**Scientist:** The target is a DNA-binding helix-turn-helix protein from Providencia: MKSNIISGQVGAFLRKSRKEKNMTGKQLAKLIGISQQQISRYEMGITSITLEQLDHFLIVLDKRWIDVINYIEKNTESEKRTENKGSMNKYTSWGDYSTKNIINNC

The starting nanobody, numbered sequentially, is: QVQLQESGGGLVQAGGSLRLSCVASGRGASNLKRVWFRQAPGKERKFVAAILTGDTILAESVKGRFTISRDNAKNTVHLQMNSLKPEDTAVYYCHSFNKSKRPNYWGKGTQVTVSS

Structure prediction before any mutation:
């Protein structure tokens, strides 16, 4: 079962960060103090991570909270930009015009 | 509260050895995990080795060449580096942390240069 997009993004960031440090999942599991299975579930975004546990990962991986935020926002903005291109041309013109005319005639 | 001081870096020829030390001072230093990272110019800090209560961890690239040990009486962790290679050239940093506490602590680093 896949969790929400944010859990997936956080998990991807953790996996990327671990690999940048040349750590195996087993080595990270030992440092964190959880099972290798739990590392995998966090990295895949299957298990939602608490803020305290995320902070522990960041300390071990030598990452800052801002690094997580930047990663999530960059990937989320890419998805929003793609969706906005598809829907923006059709949606915004109509609403303002109709509402204004109704209010003024009352 | 915790201060970390690395020492033992220097210039060595390939195949040589160095012994790094990380001395911790301050309250509760003996209860902290100690991790060695290294940073080559223009690169991210990379994991090298860690020592936990009753356990040690080594990066795959250094297994068989490096060993890590602790002297609890002196709150000191040693990294014995044998069969050094040019790719081991980096600033070596000692990192210390407790799961429940920030800030975590870093030493100033010690330069290791391995010439070919």
């Amino acid at each position: 079962m896949k969790s929400n997009i944010i859990s997936g993004q956080v998990g991807a960031f953790l996996r990327k960060s671990r690999k940048e440090k040349n750590m195996t999942g087993k080595q990270l599991a030992k440092l964190i103090g959880i099972s290798q299975q739990q590392i995998s579930r966090y990295e895949m975004g299957i298990t939602s991570i608490t803020l305290e546990q995320l902070d522990h990962f960041l300390i071990v991986l030598d990452k800052r909270w801002i690094d997580v935020i930047n990663y999530i926002e960059k990937n989320t903005e890419s998805e929003k930009r793609t969706e906005n291109k598809g829907s923006m041309n059709k949606y915004t013109s109509w609403g303002d015009y109709s509402t204004k005319n109704i209010i003024n005639n009352c | 509260q915790v201060q970390l001081q690395e020492s033992g870096g220097g210039l060595v020829q390939a195949g040589g050895s160095l012994r790094l030390s990380c001395v911790a001072s301050g309250r509760g230093a003996s209860n902290l995990k100690r991790v060695w990272f290294r940073q080559a110019p223009g690169k991210e800090r990379k994991f090298v080795a860690a020592i936990l209560t009753g356990d040690t961890i080594l990066a795959e690239s250094v297994k068989g060449r490096f060993t890590i040990s602790r002297d609890n009486a002196k709150n000191t962790v040693h990294l014995q580096m044998n069969s050094l290679k040019p790719e081991d050239t980096a600033v070596y940093y000692c990192h210390s942390f407790n799961k429940s506490k920030r800030p975590n602590y870093w030493g100033k680093g010690t330069q290791v240069t391995v010439s070919s």

**Colleague:** All structures and binding effects here are computed predictions, not measurements.

**Scientist:** What does L52V+F97I do to the nanobody?

**Colleague:** L52 in CDR2 rests against target K30, and F97 in CDR3 against target I59 and V60. The mutant ranks about the same, so the start remains the working design. I97 keeps both contacts, while V52 only grazes target L31. Isoleucine seems an adequate hydrophobic substitute for phenylalanine.

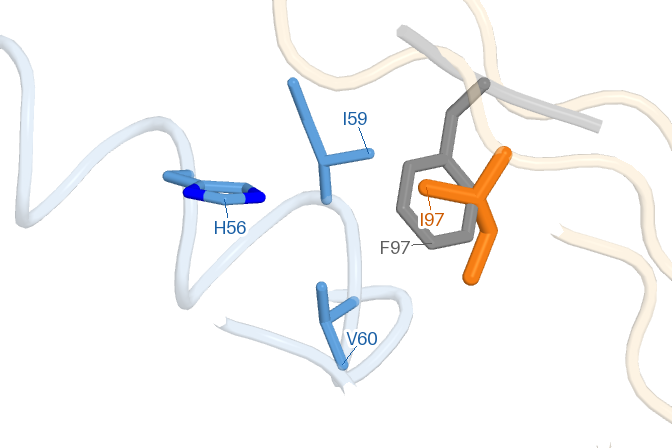
F97I beside target H56, I59 and V60, with the old side chain gray, the new one orange and target residues blue. Only one of the repeated predictions is pictured each time, with dashes for its possible hydrogen bonds; the discussion ignores those that don't recur across predictions.

**Scientist:** And K33D+K99L?

**Colleague:** K33 in CDR1 hydrogen-bonds to the backbone of target L31, and K99 in CDR3 touches target H56. Computed binding goes down. L99 nestles against target I32, H56 and I59, but D33 has no stable partner, and binder F37 leaves target K21. Those losses may outweigh the leucine's gains.

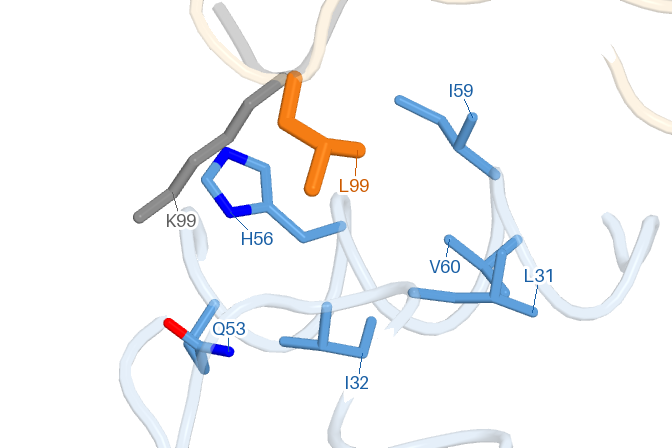
K99L among target I32, H56 and I59.

**Scientist:** What about F97Y alone?

**Colleague:** This adds a hydroxyl to the ring lying on target I59 and V60. It is predicted to boost binding, and the mutant becomes the working design. Y97 keeps both contacts and hydrogen-bonds to the backbone of target L31, although binder K99 leaves target H56. The likely gain is a polar anchor added without sacrificing the ring's hydrophobic fit.

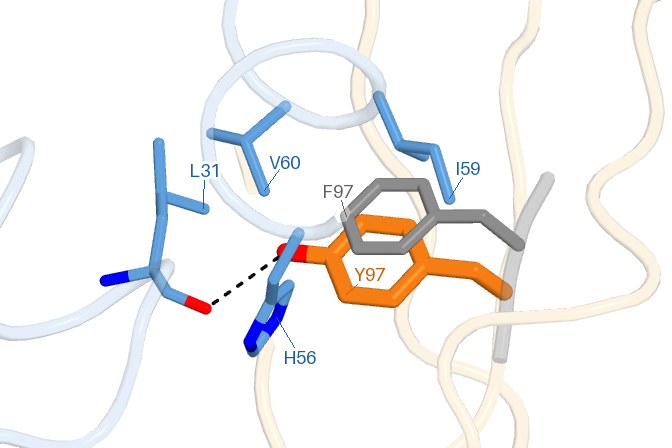
F97Y with target L31, I59 and V60.

**Scientist:** How does Y97D+K101R fare?

**Colleague:** Y97 bridges target L31, I59 and V60, while K101 in CDR3 leans on target H56. This mutant ranks worse. D97 hydrogen-bonds to target H56, and both new residues touch target I59, but position 97 loses L31 and V60. A small, charged side chain probably suits this greasy patch poorly.

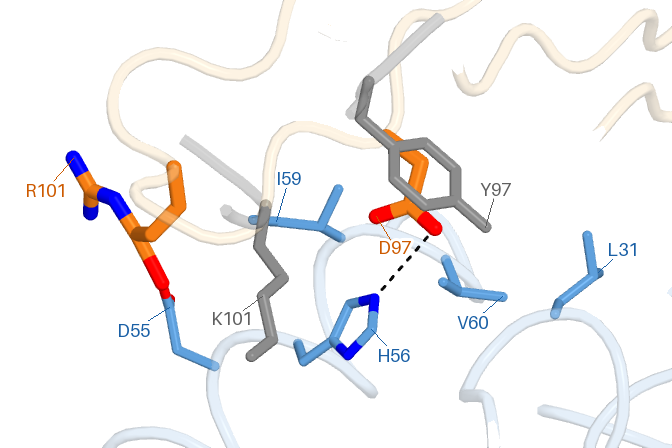
Y97D+K101R near target L31, H56, I59 and V60.

**Scientist:** And H95L+Y97K?

**Colleague:** H95 in CDR3 shares target I59 with Y97. Computed binding drops sharply. The nanobody cannot be placed reliably, so there are no new contacts to read. Putting lysine's charge on a hydrophobic surface could be costly, though either swap may contribute.

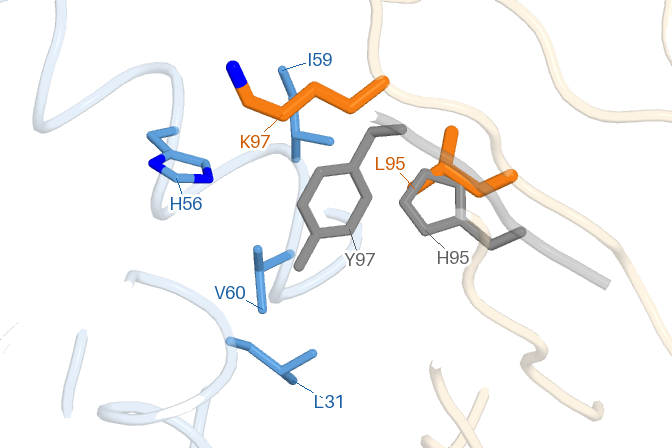
H95L+Y97K with target L31, H56, I59 and V60.

**Scientist:** What happens with A59V+Y97L?

**Colleague:** Binder A59 in CDR2 just brushes target N22 and Q27, and Y97 spans target L31, I59 and V60. The pair is predicted to diminish binding. V59 stays peripheral, and L97 retains only target V60. The lost tyrosine contacts probably matter more than a new hydrogen bond from binder R102 to the backbone of target K63.

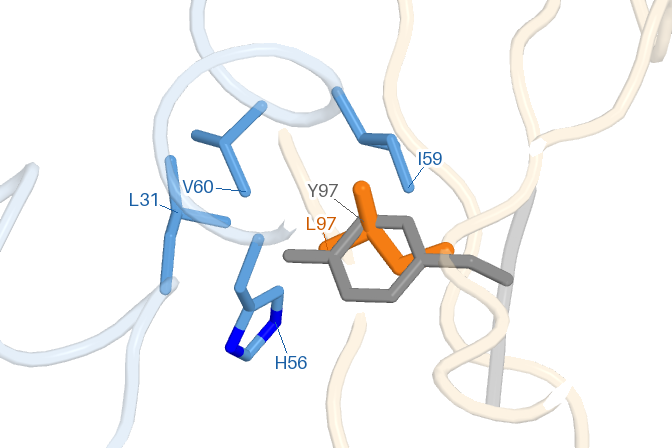
Y97L facing target L31, I59 and V60.

**Scientist:** What about I57N+L58N?

**Colleague:** In CDR2, I57 sits against target Q27, K30 and L31, and the backbone of L58 hydrogen-bonds to that Q27. The mutant ranks far worse. N58 keeps the backbone bond, and N57 bonds to target Q27's backbone but loses K30 and L31. Although binder F47 and L52 gain contacts nearby, polar asparagine seems a poor replacement for isoleucine's hydrophobic bulk.

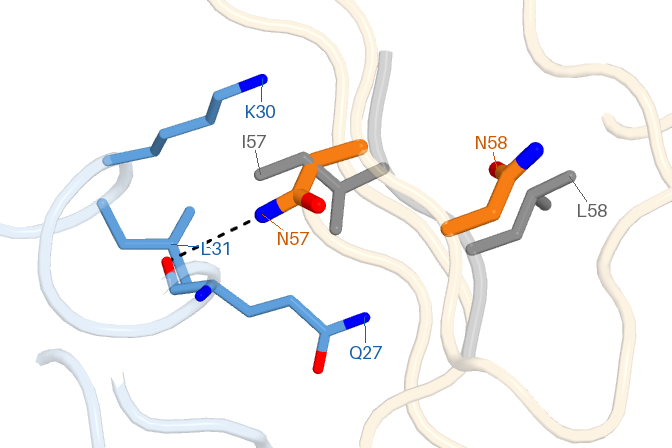
I57N+L58N beside target Q27, K30 and L31.

**Scientist:** And N104M?

**Colleague:** N104 in CDR3 touches target I59. With methionine, computed binding goes down. M104 still reaches that residue, but binder H95 no longer does, and binder K33 loses its bond to target L31. The longer side chain may nudge the interface out of position.

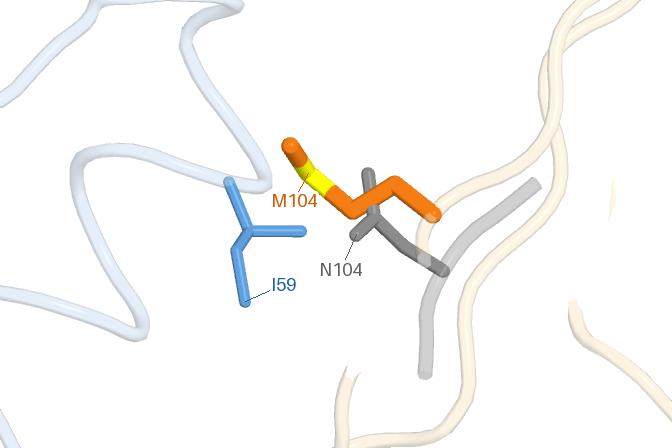
N104M next to target I59.

**Scientist:** How about H95Y+N104H?

**Colleague:** Both original residues lie against target I59. The result ranks worse. H104 keeps that contact and Y95 hydrogen-bonds to the same residue's backbone, while binder K33 lets go of target L31. Room for larger side chains may be limited here.

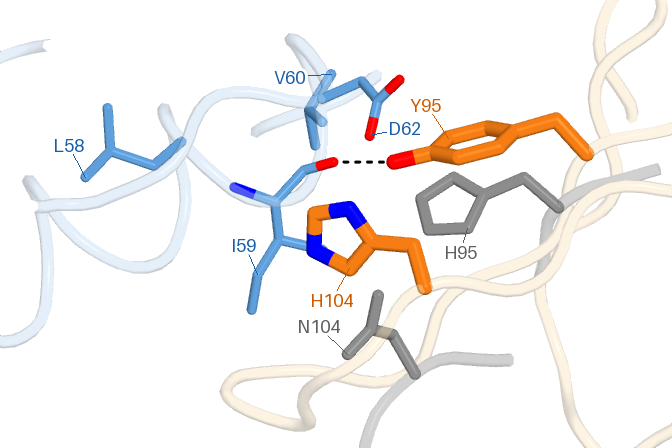
H95Y+N104H around target I59, V60 and D62.

**Scientist:** What does V35L do?

**Colleague:** V35 in CDR1 only skims target L31. The swap is predicted to diminish binding. L35 meets L31 more fully, and binder Y97 and K99 pick up target H56, while binder H95 loses target I59. These mostly added contacts don't explain the decline.

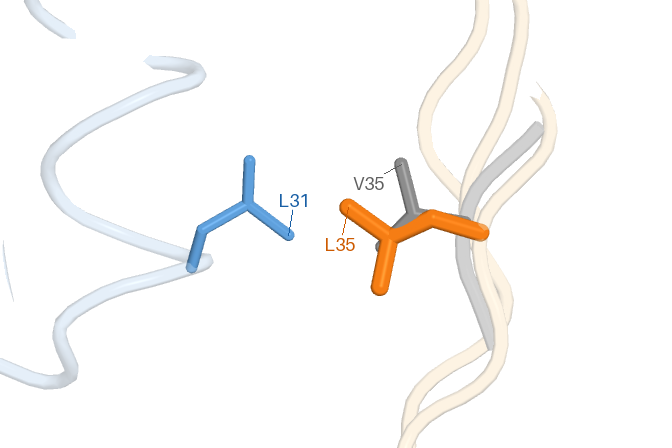
V35L opposite target L31.

**Scientist:** And L52V+R102Y?

**Colleague:** L52 contacts target K30, while R102 in CDR3 forms a salt bridge with target D55 and lies along target I59. Computed binding falls. Both replacements make only glancing contact, and binder H95 trades its packing against target I59 for a hydrogen bond to that residue's backbone. Since L52V was tolerated in an earlier pair, the lost salt bridge is the likelier cause.

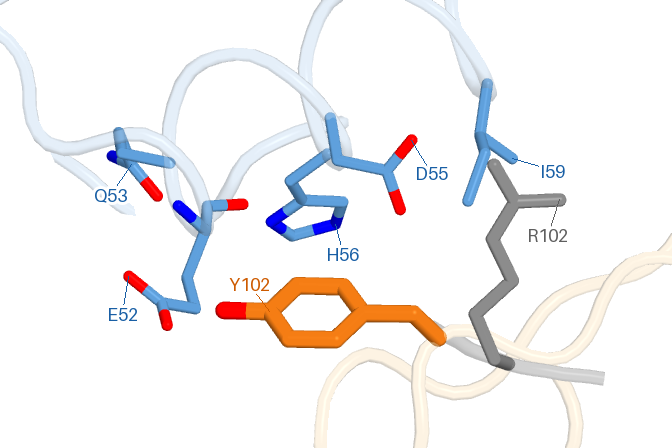
R102Y near target D55, H56 and I59.

**Scientist:** What comes of K33S+K101I?

**Colleague:** K33 bonds to target L31's backbone, and K101 touches target H56. The mutant ranks worse. S33 finds no lasting partner, I101 hardly reaches target I59, and binder H95 slips off that residue. Contacts seem to be given up with little in return.

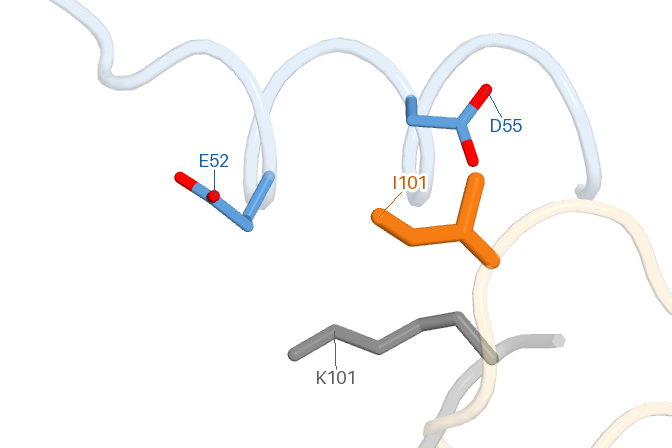
K101I near target E52 and D55, with the old binder laid onto the new pose.

**Scientist:** And K33S+L52I?

**Colleague:** These replace the lysine bonded to target L31 and the leucine against target K30. Computed binding goes down. S33 is again unengaged, and I52 only grazes target K30 and L31. Contacts elsewhere shift both ways, but serine's short reach and isoleucine's different branching may both loosen the fit.

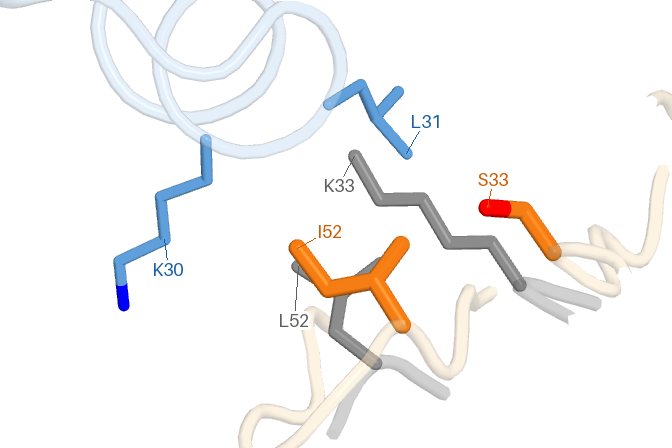
K33S+L52I beside target K30 and L31.

**Scientist:** How does I57Y fare?

**Colleague:** I57 is tucked against target Q27, K30 and L31. Tyrosine is predicted to diminish binding greatly, and no dependable arrangement of the complex emerges. The ring may be too large for this spot, though there are no contacts to confirm that.

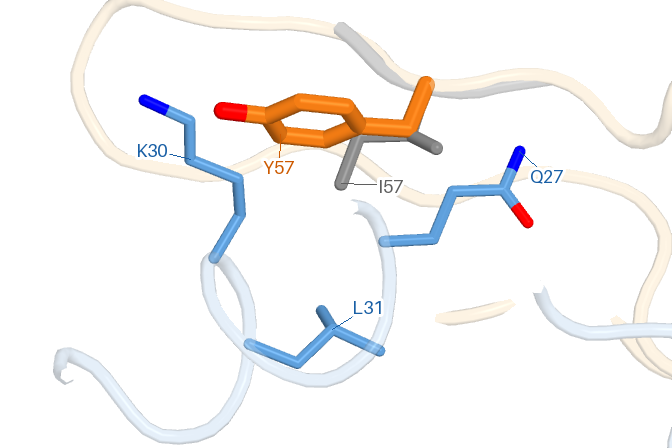
I57Y with target Q27, K30 and L31.

**Scientist:** What about K33S+Y97L?

**Colleague:** Both old residues hydrogen-bond to target L31's backbone, and Y97 also covers target I59 and V60. This one ranks worse. S33 holds nothing steadily, and L97 touches only V60. Leucine lacks a hydroxyl and serine is probably too short, which would explain losing both bonds.

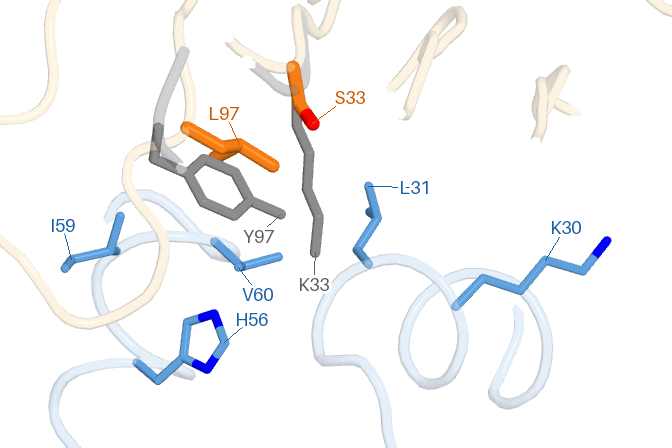
K33S+Y97L near target L31, I59 and V60.

**Scientist:** And I57F+Y97S?

**Colleague:** I57 meets target Q27, K30 and L31, and Y97 meets target L31, I59 and V60. Computed binding goes down steeply, leaving no trustworthy model of the complex. Phenylalanine may crowd one site while serine underfills the other, but their effects can't be separated.

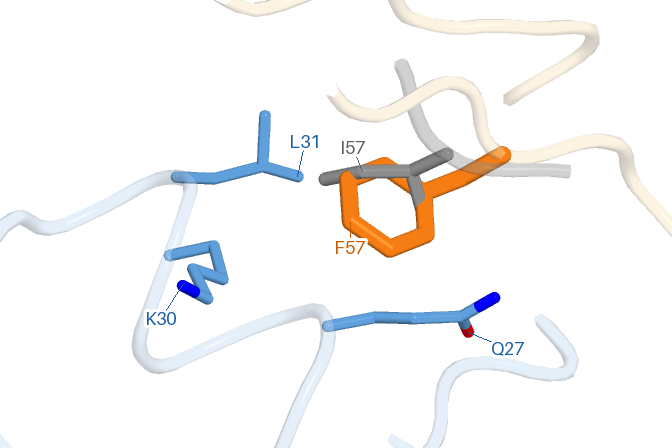
I57F beside target Q27, K30 and L31.

**Scientist:** What happens with K99L+K101I?

**Colleague:** In the working design, K99 has no stable contact and K101 touches target H56. Computed binding goes up, and both swaps join the working design. L99 settles against target I32, H56 and I59, with a backbone hydrogen bond to H56. I101 is unengaged, and binder K33 and H95 lose their contacts with target L31 and I59, respectively. Leucine's hydrophobic fit is a plausible reason, but neither swap appears alone, and each ranked worse when paired with a swap at K33.

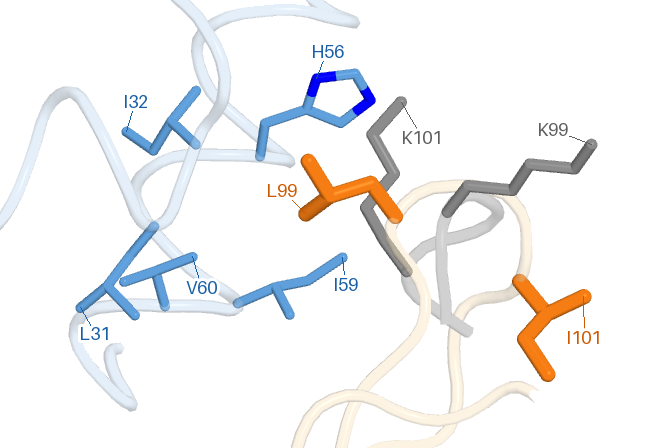
K99L+K101I with target I32, H56 and I59, the old binder laid onto the new pose.

**Scientist:** And I57L+L58Y?

**Colleague:** I57 lies against target Q27, K30 and L31, and L58 bonds to Q27 through its backbone. The mutant ranks better and becomes the working design. L57 and Y58 keep the same contacts, while binder F37 leaves target K21, so the contacts don't explain the gain. Leucine's shape may fit more comfortably, but either swap could be responsible.

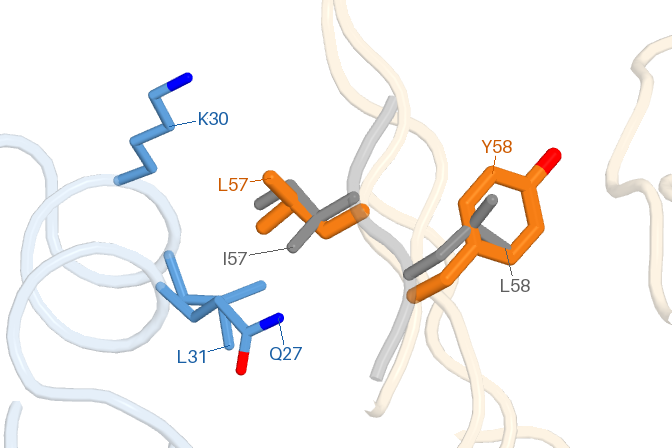
I57L+L58Y beside target Q27, K30 and L31.

**Scientist:** Which design is best overall?

**Colleague:** The one carrying I57L+L58Y+F97Y+K99L+K101I, which ranks far better than the start and has a confidently predicted interface: QVQLQESGGGLVQAGGSLRLSCVASGRGASNLKRVWFRQAPGKERKFVAAILTGDTLYAESVKGRFTISRDNAKNTVHLQMNSLKPEDTAVYYCHSYNLSIRPNYWGKGTQVTVSS

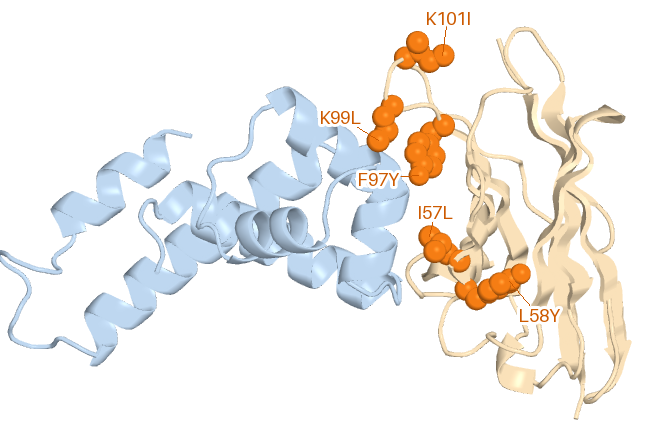
The final complex, with the target pale blue, the binder pale orange and side chains that differ from the start as orange spheres.

**Scientist:** So what does this target want from a binder?

**Colleague:** The predictions favor hydrophobic cover for target L31, I32, I59 and V60, secured by hydrogen bonds. Binder position 97 does best with tyrosine, which supplies both, and it is the only gain isolated by a single swap. Leucine at 99, alongside isoleucine at 101, extends that cover. Position 57 favors a medium-sized aliphatic side chain, best as leucine paired with tyrosine at 58, a position that bonds through its backbone.

Around this core, the best design keeps salt bridges from binder R102 to target D55, binder D55 to target K30 and binder E44 to target K21, and has another from binder R45 to target D62. Its framework residues K46 and F47 hydrogen-bond to the target backbone at E20 and K21.

The predictions argue against aromatic or polar residues at binder position 57, small or charged ones or leucine at 97, and extra bulk at 35 or 104. They also favor keeping K33, H95 and R102, although that evidence, like much of the rest, comes from paired swaps.